Reading an antibody interface with the Streptomyces e9imm peptide

The starting design is an antibody Fv whose heavy and light chains meet over the e9imm peptide from Streptomyces, possibly one domain of a larger protein. Structures and binding effects here are all computed, with no experiments behind them.

Target: MMTRGTAVAMVQKIMDGGCADDAEADGLLEALDRGLACPSGYICDLIFWPEGREPTAAEVVEQALTYKHLALRGSGRPVSG

Starting design: VH: EVQLVESGGGLVQPGGSLRLSCAASGFTVSDAFMHWVRQAPGKGLEWVGLIVPKYRRRIYDPKFQDRATISADNSKNTAYLQMNSLRAEDTAVYYCARDENGYLGYWGQGTLVTVSS VL: DIQMTQSPSSLSASVGDRVTITCRASRDVLKRLNWYQQKPGKAPKVLIYYADRLVEGVPSRFSGSGSGTDYTLTISSLQPEDFATYYCLQSAHGTATFGQGTKVEIK

Predicted structure:
């Protein structure tokens, strides 16, 4: 499982416009989804379709960690992570 | 007061290109989540894509990804949609919109692009 | 890609009727679903966001519900000004997709 600190740094790089190109950004988003045990595209949703005001990178990661708890409660299917 | 004004529509030949502008006032485009949506005459809405200029990131519906480019010019507070290889089915009113807390809360009035030989 | 199926495609109803419009997604959209109203010649206007949250200034006769793949817009007592086309929009899994629309005609 990806550490919180690594995840925050990766999200911050995306939100700073720090990726060299779209391929690097896509790679980070894919790694974040896997490392935080989220469905494909989930971290992209948190960054580009926020539910309220624009989040900080730390808030994106906290929301992703909250998904794991909700997925276990809501779907009845545990998410490994 | 937030306003969005699209321009650049008109008649275009098949195989040609369009370049639409979305001039914004009342907010800074570089900090915004800006979207393009189109609607063919008598048809439904179709999401084209978005840009977040400060993230330097763009996301497109896959059907447009190989021929559409969304961009922004922060000095003009304007977002753009470029589409190439136009076909008759690209005839539509094109809207720009700004995300408002997870929904498209502000829309322009739209600009019509007609693709006809 | 997520397919959105909106139904019915059109309906006719009288003032005061309860109207229900549904959207079904091809997979879970995690309540990332909005409802828009569009009148002829106008840009769309948002009514409901995050499946069930009413946008400020929208009349309380509009409500949204649903989760997972199935979502519903309800107009509890149809008014003459509600003649319009209604669209759902999902924004999950890295993209956004509109439903095909429901045209509501007032008798």
């Amino acid at each position: 499982m990806m550490t919180r600190g690594t995840a925050v740094a990766m999200v911050q790089k995306i939100m700073d416009g720090g990726c060299a190109d779209d391929a690097e950004a896509d790679g980070l988003l894919e790694a974040l989804d896997r490392g935080l045990a989220c469905p494909s595209g989930y971290i992209c949703d948190l960054i580009f379709w926020p539910e309220g005001r624009e989040p900080t990178a730390a808030e994106v990661v906290e929301q992703a960690l909250t998904y794991k708890h909700l997925a276990l409660r809501g779907s009845g299917r545990p998410v490994s992570g | 007061e937030v306003q969005l004004v699209e321009s650049g529509g008109g008649l275009v030949q098949p195989g040609g290109s369009l370049r639409l502008s979305c001039a914004a006032s009342g907010f800074t485009v570089s900090d915004a989540f800006m979207h393009w949506v189109r609607q063919a005459p008598g048809k439904g809405l179709e999401w084209v894509g978005l840009i977040v200029p400060k993230y330097r990131r763009r996301i497109y519906d896959p059907k447009f990804q190989d021929r559409a480019t969304i961009s922004a010019d922060n000095s003009k507070n304007t977002a753009y949609l470029q589409m190439n290889s136009l076909r008759a089915e690209d005839t539509a009113v094109y809207y720009c919109a700004r995300d408002e807390n997870g929904y498209l809360g502000y829309w322009g009035q739209g600009t019509l692009v007609t693709v006809s030989s | 890609d997520i397919q959105m199926t909106q139904s019915p495609s059109s309906l006719s109803a009288s003032v005061g009727d309860r109207v229900t419009i549904t959207c079904r997604a091809s997979r879970d959209v995690l309540k990332r679903l909005n409802w828009y109203q569009q009148k002829p010649g106008k840009a769309p206007k948002v009514l409901i966001y995050y499946a069930d949250r009413l946008v400020e200034g929208v009349p309380s006769r509009f409500s949204g519900s649903g989760s997972g793949t199935d979502y519903t817009l309800t107009i509890s007592s149809l008014q003459p000004e509600d003649f319009a086309t209604y669209y759902c929009l999902q924004s999950a899994h890295g993209t956004a997709t509109f439903g095909q629309g429901t045209k509501v005609e007032i008798k």

Residues are numbered sequentially along each chain, not by an antibody convention. The heavy chain's CDR-H2 loop faces the target's Phe48 and the acidic Asp22, Asp26 and Glu54. The light chain lies along the target's Ser40, Tyr42 and Asp45, and both chains surround its Trp49. Each variant is compared with the baseline, the best design so far, which is initially this one.

Light-chain Ala92, in CDR-L3, only grazes the target's Asp45. Can you order Ala92Ser without worrying about losing binding?

Prediction: yes, binding should hold steady. Serine grazes Asp45 too, and its hydroxyl apparently finds nothing useful to do. The baseline keeps alanine.

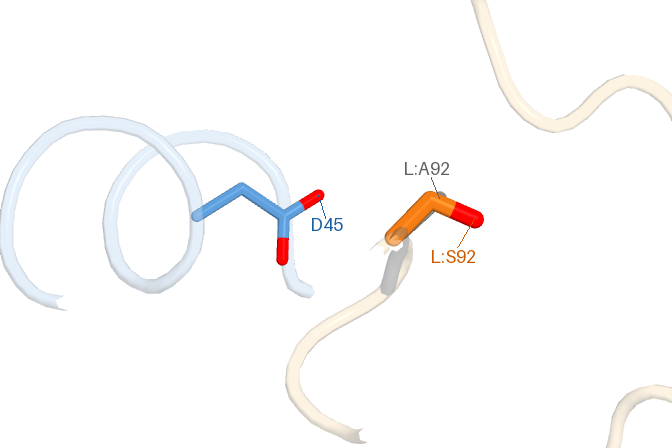
Light-chain Ala92Ser beside target Asp45, with the old side chain gray, the new one orange and target residues blue. These views use one predicted model apiece and draw its polar contacts as dashes; the text follows the consensus of the predictions, so the two can differ.

Light-chain Arg32, in CDR-L1, rests against the target's Asp45 and hydrogen-bonds to the backbone of its Trp49. Does the Arg32Gly variant retain less predicted affinity than the baseline?

Prediction: yes, far less. The complex cannot be modelled with confidence, plausibly because glycine offers neither the reach nor the positive charge that suits this acidic patch. Arginine stays.

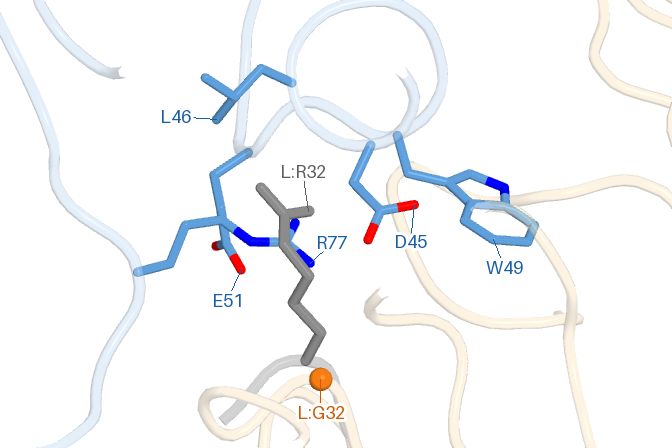
Light-chain Arg32Gly with target Asp45, Leu46, Trp49, Glu51 and Arg77.

Heavy-chain Phe33, in CDR-H1, lies against the target's Phe48 and Pro50. Would Phe33Ile be a step backward?

Prediction: yes, binding worsens. Isoleucine touches Phe48 and Trp49 instead. New polar contacts form elsewhere, but heavy-chain Trp47, Ile59 and Asn101 lose their packing. The flat ring probably seats the target better, and it is kept.

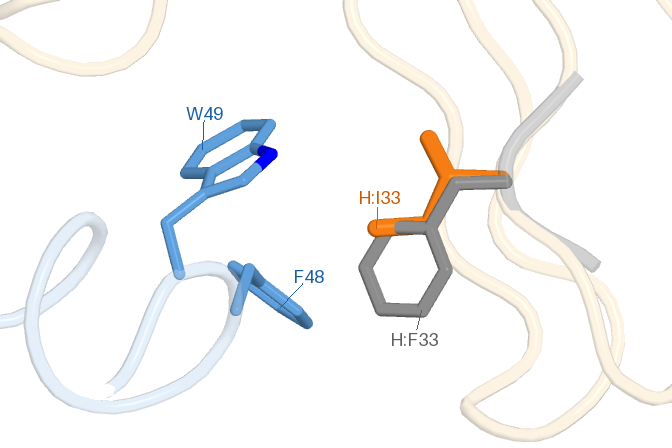
Heavy-chain Phe33Ile with target Phe48 and Trp49, the old binder laid onto the new pose.

Heavy-chain Asp31, also in CDR-H1, has no steady contact with the target. Tighter or looser binding after Asp31Glu?

Prediction: neither, really. The longer acid makes no steady contact either. Heavy-chain Arg57 nestles against the target's Asp22, with no evident benefit, and the baseline stands.

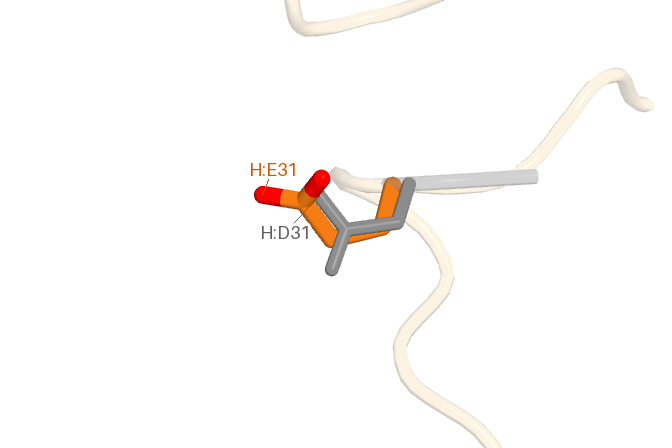
Heavy-chain Asp31Glu, with no target residue close enough to draw.

Light-chain Thr95, in CDR-L3, brushes the target's Trp49. Can you order Thr95Phe without risking binding?

Prediction: no, binding likely drops. Phenylalanine also just brushes Trp49, so the contacts do not explain the loss. Threonine remains.

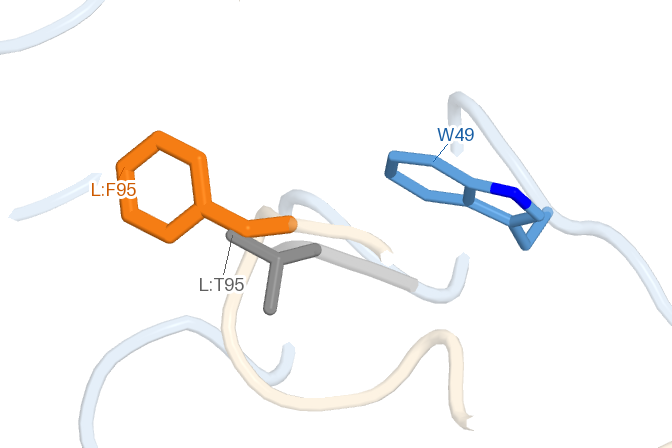
Light-chain Thr95Phe near target Trp49.

Light-chain Leu30, in CDR-L1, leans on the target's Tyr42. Does the Leu30Val variant retain less predicted affinity than the baseline?

Prediction: yes, it retains less. Valine has no lasting contact with the target. Though still hydrophobic, it is probably too short to reach the tyrosine ring, so leucine stays.

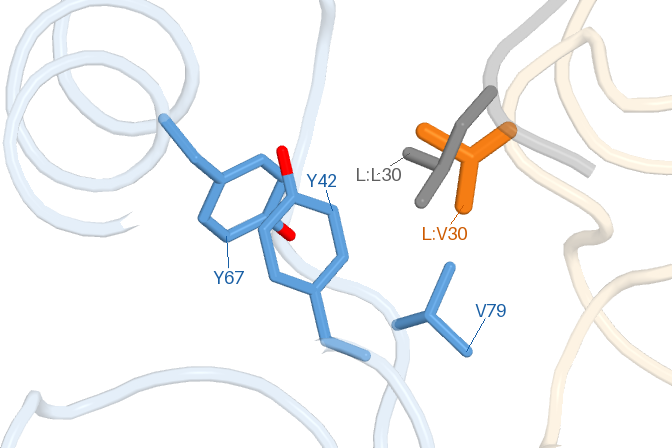
Light-chain Leu30Val with target Tyr42, Tyr67 and Val79.

Light-chain Gly94, in CDR-L3, hydrogen-bonds through its backbone to the target's Asp45. Would Gly94Trp set the binder back?

Prediction: yes, binding worsens greatly. No reliable bound arrangement emerges. Where the backbone itself meets the target, there is likely no room for a bulky indole, and the change is dropped.

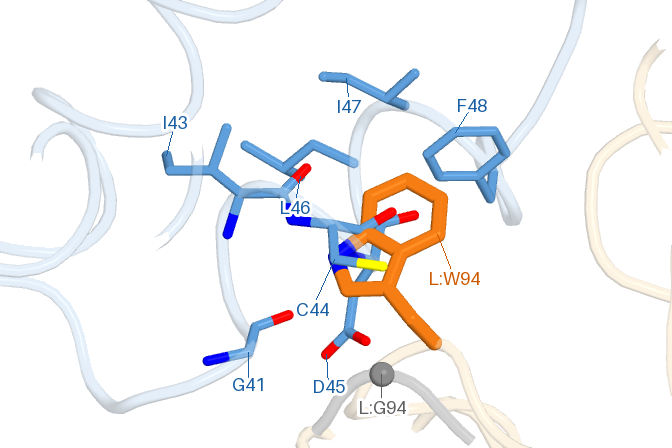
Light-chain Gly94Trp laid onto the earlier pose, with target Gly41 and Ile43 through Phe48.

Heavy-chain Asn101, in CDR-H3, touches the target's Gly52. Tighter or looser binding after Asn101Phe?

Prediction: tighter. Phenylalanine spreads across the target's Pro50, Gly52, Arg53 and Glu54, and its backbone hydrogen-bonds to that of Gly52. A broad ring seems to cover this loop better than a small amide. This variant becomes the baseline.

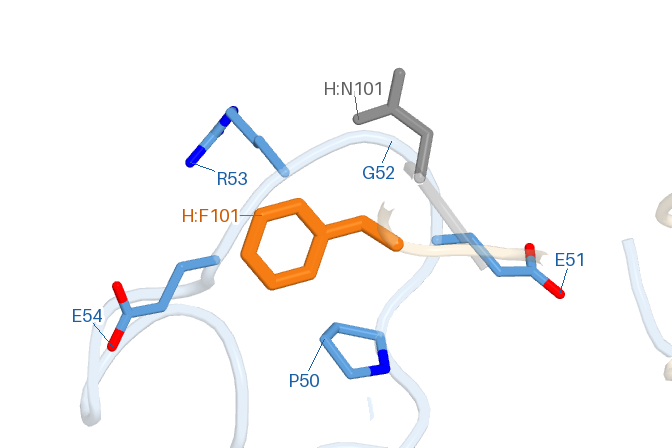
Heavy-chain Asn101Phe with the target loop from Pro50 to Glu54.

Heavy-chain Phe101 now lies along that loop. Can you order Phe101Asp without worrying about binding?

Prediction: no, binding likely drops sharply. Aspartate keeps only the Gly52 contact and loses the backbone hydrogen bond. Besides covering less surface, it brings negative charge near the target's Glu51 and Glu54, which may repel it. Phenylalanine stays.

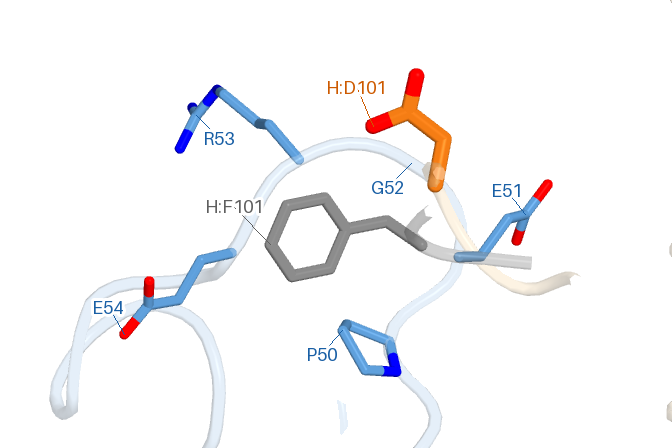
Heavy-chain Phe101Asp with target Pro50 through Glu54.

Light-chain Arg32 still meets the target's Asp45 and Trp49 backbone. Does the Arg32Ser variant retain less predicted affinity than the baseline?

Prediction: yes, much less. The model finds no convincing placement. Serine can donate a hydrogen bond, but it is uncharged and presumably too short to stand in for arginine, which remains.

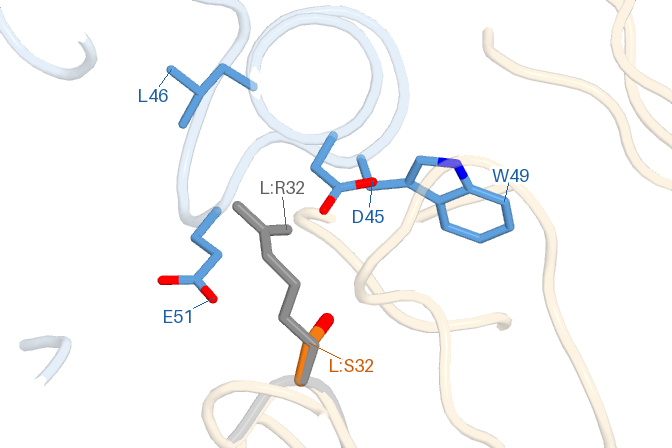
Light-chain Arg32Ser laid onto the earlier pose, with target Asp45, Leu46, Trp49 and Glu51.

Would light-chain Arg32Ile, putting a hydrophobic side chain at those same contacts, be a step backward?

Prediction: yes, a large one. Again the bound structure is uncertain. Taken with glycine and serine, this suggests that the site needs arginine's long reach and charged, hydrogen-bonding tip. The baseline is unchanged.

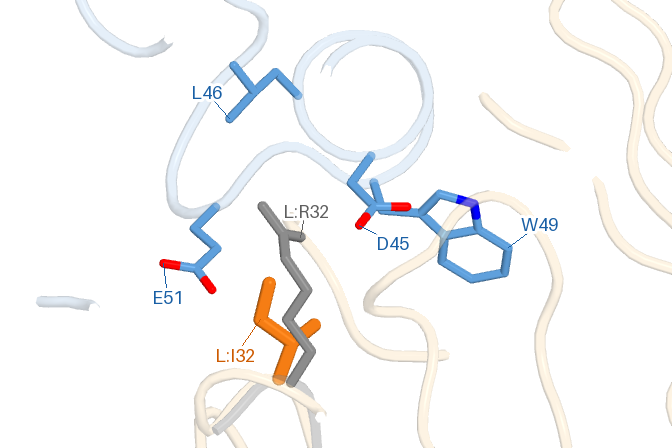
Light-chain Arg32Ile laid onto the earlier pose, with target Asp45, Leu46, Trp49 and Glu51.

Heavy-chain Lys54, in CDR-H2, forms a salt bridge with the target's Glu54. Tighter or looser binding after Lys54Gly?

Prediction: much looser. No trustworthy complex results. Glycine removes the charge pairing and may also make the loop floppier, and this variant cannot separate the two effects. Lysine is kept.

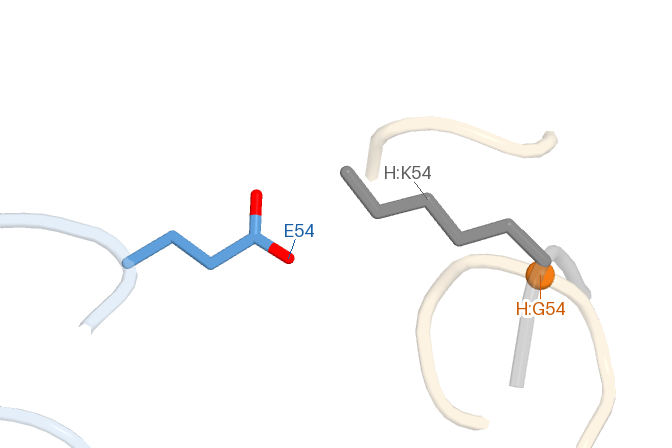
Heavy-chain Lys54Gly laid onto the earlier pose, with target Glu54.

Heavy-chain Arg57, in CDR-H2, forms salt bridges with the target's Asp22 and Asp26 and rests on its Ala25 and Phe48. Can you order Arg57Lys without risking binding?

Prediction: yes, binding should improve. Lysine preserves those contacts and also fits snugly against Asp22. Its slimmer tip may suit the space better, though such similar contacts leave the reason uncertain. The change joins Phe101 in the baseline.

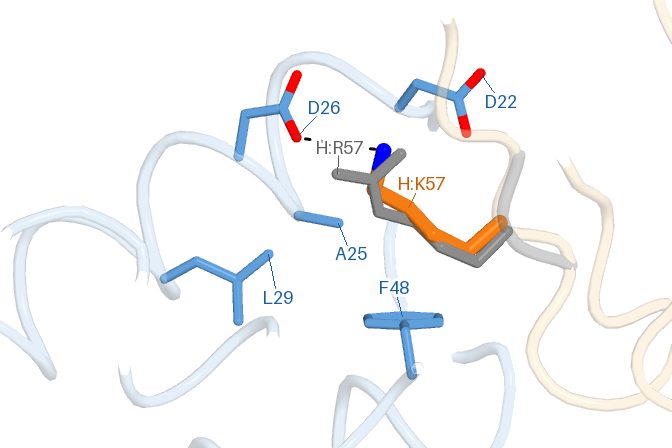
Heavy-chain Arg57Lys with target Asp22, Ala25, Asp26, Leu29 and Phe48.

Heavy-chain Asp99, in CDR-H3, only skims the target's Phe48 and Trp49. Does the Asp99Leu variant retain less predicted affinity than the baseline?

Prediction: no, it holds more. Leucine settles against Trp49 and Pro50, whose rings probably prefer a hydrophobic neighbor to a charge. Heavy-chain Phe33 gains the target's Glu54 and light-chain Leu89 gains Trp49. In exchange, heavy-chain Leu50 leaves Trp49, and Phe101 gives up Pro50 and its backbone hydrogen bond. Leu99 is carried forward.

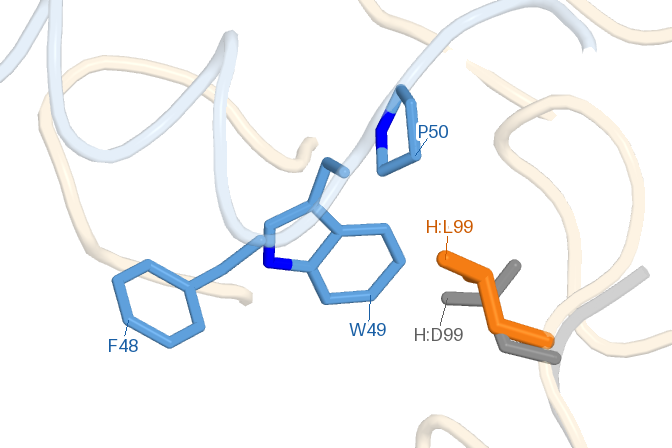
Heavy-chain Asp99Leu with target Phe48, Trp49 and Pro50.

Light-chain Ala96, in CDR-L3, sits against the target's Trp49. Would Ala96Leu be a step backward?

Prediction: no, more like standing still. Leucine touches Trp49 too, as does heavy-chain Leu104, and new hydrogen bonds reach it. However, heavy-chain Trp47 loses Trp49 and Phe33 loses the target's Pro50. Gains and losses seem to cancel, and alanine stays.

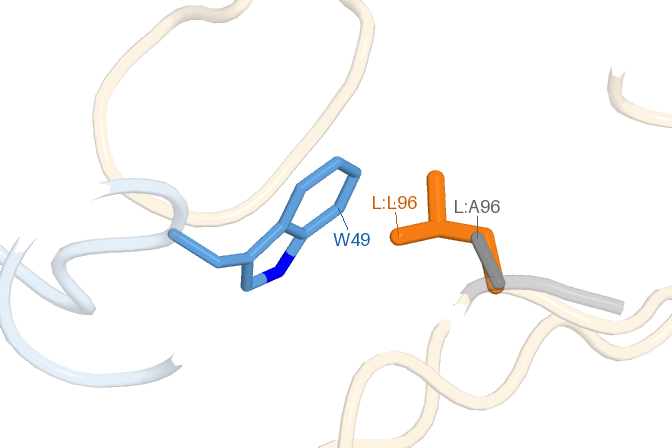
Light-chain Ala96Leu beside target Trp49.

Light-chain Leu30 still leans on the target's Tyr42. Tighter or looser binding after Leu30Trp?

Prediction: neither, really. Tryptophan keeps Tyr42 and adds the target's Pro39, but light-chain His93 loses its hydrogen bond to the target's Ser40 backbone. Set beside valine, this suggests that reaching Tyr42 matters while extra bulk brings no net gain. Leucine remains.

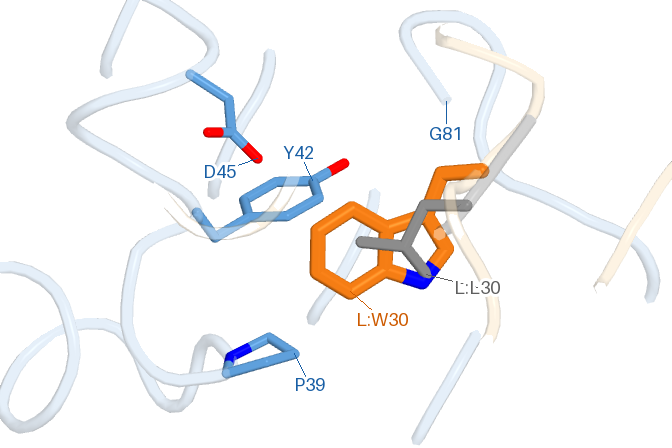
Light-chain Leu30Trp with target Pro39, Tyr42, Asp45 and Gly81.

The best design overall carries heavy-chain Arg57Lys + Asp99Leu + Asn101Phe and the original light chain. It is predicted to bind far better than the start, with a confidently modelled interface.

Final design: VH: EVQLVESGGGLVQPGGSLRLSCAASGFTVSDAFMHWVRQAPGKGLEWVGLIVPKYRKRIYDPKFQDRATISADNSKNTAYLQMNSLRAEDTAVYYCARLEFGYLGYWGQGTLVTVSS VL: DIQMTQSPSSLSASVGDRVTITCRASRDVLKRLNWYQQKPGKAPKVLIYYADRLVEGVPSRFSGSGSGTDYTLTISSLQPEDFATYYCLQSAHGTATFGQGTKVEIK

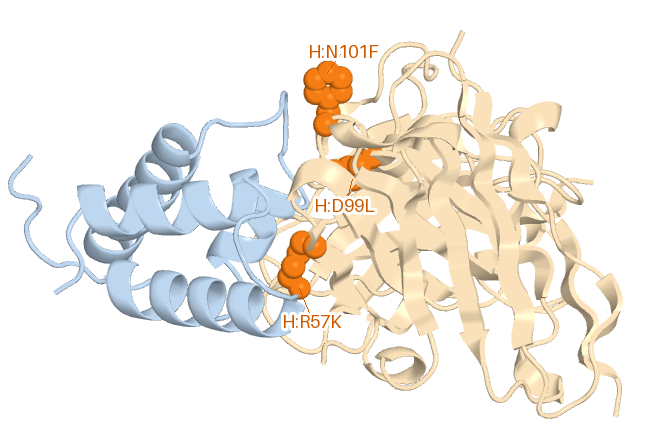
The final complex, target pale blue and binder pale orange, with side chains that differ from the start as orange spheres.

For this target, the predictions favor a hydrophobic center ringed by positive charge. Around the target's Phe48 to Gly52, they favor aromatic rings at heavy-chain 33 and 101 and leucine at heavy-chain 99. Its acidic residues are best met by lysine at heavy-chain 54 (for Glu54) and 57 (for Asp22 and Asp26), and by arginine at light-chain 32, which pairs with Asp45 and Glu51 in the final model. Light-chain 30 needs a hydrophobic side chain long enough to reach the target's Tyr42, and light-chain 94 is best left as glycine.

The predictions argue against removing those positive charges, placing aspartate at heavy-chain 99 or 101, or adding large rings at light-chain 94 or 95. They also show that a new contact need not help, especially when it displaces an existing one.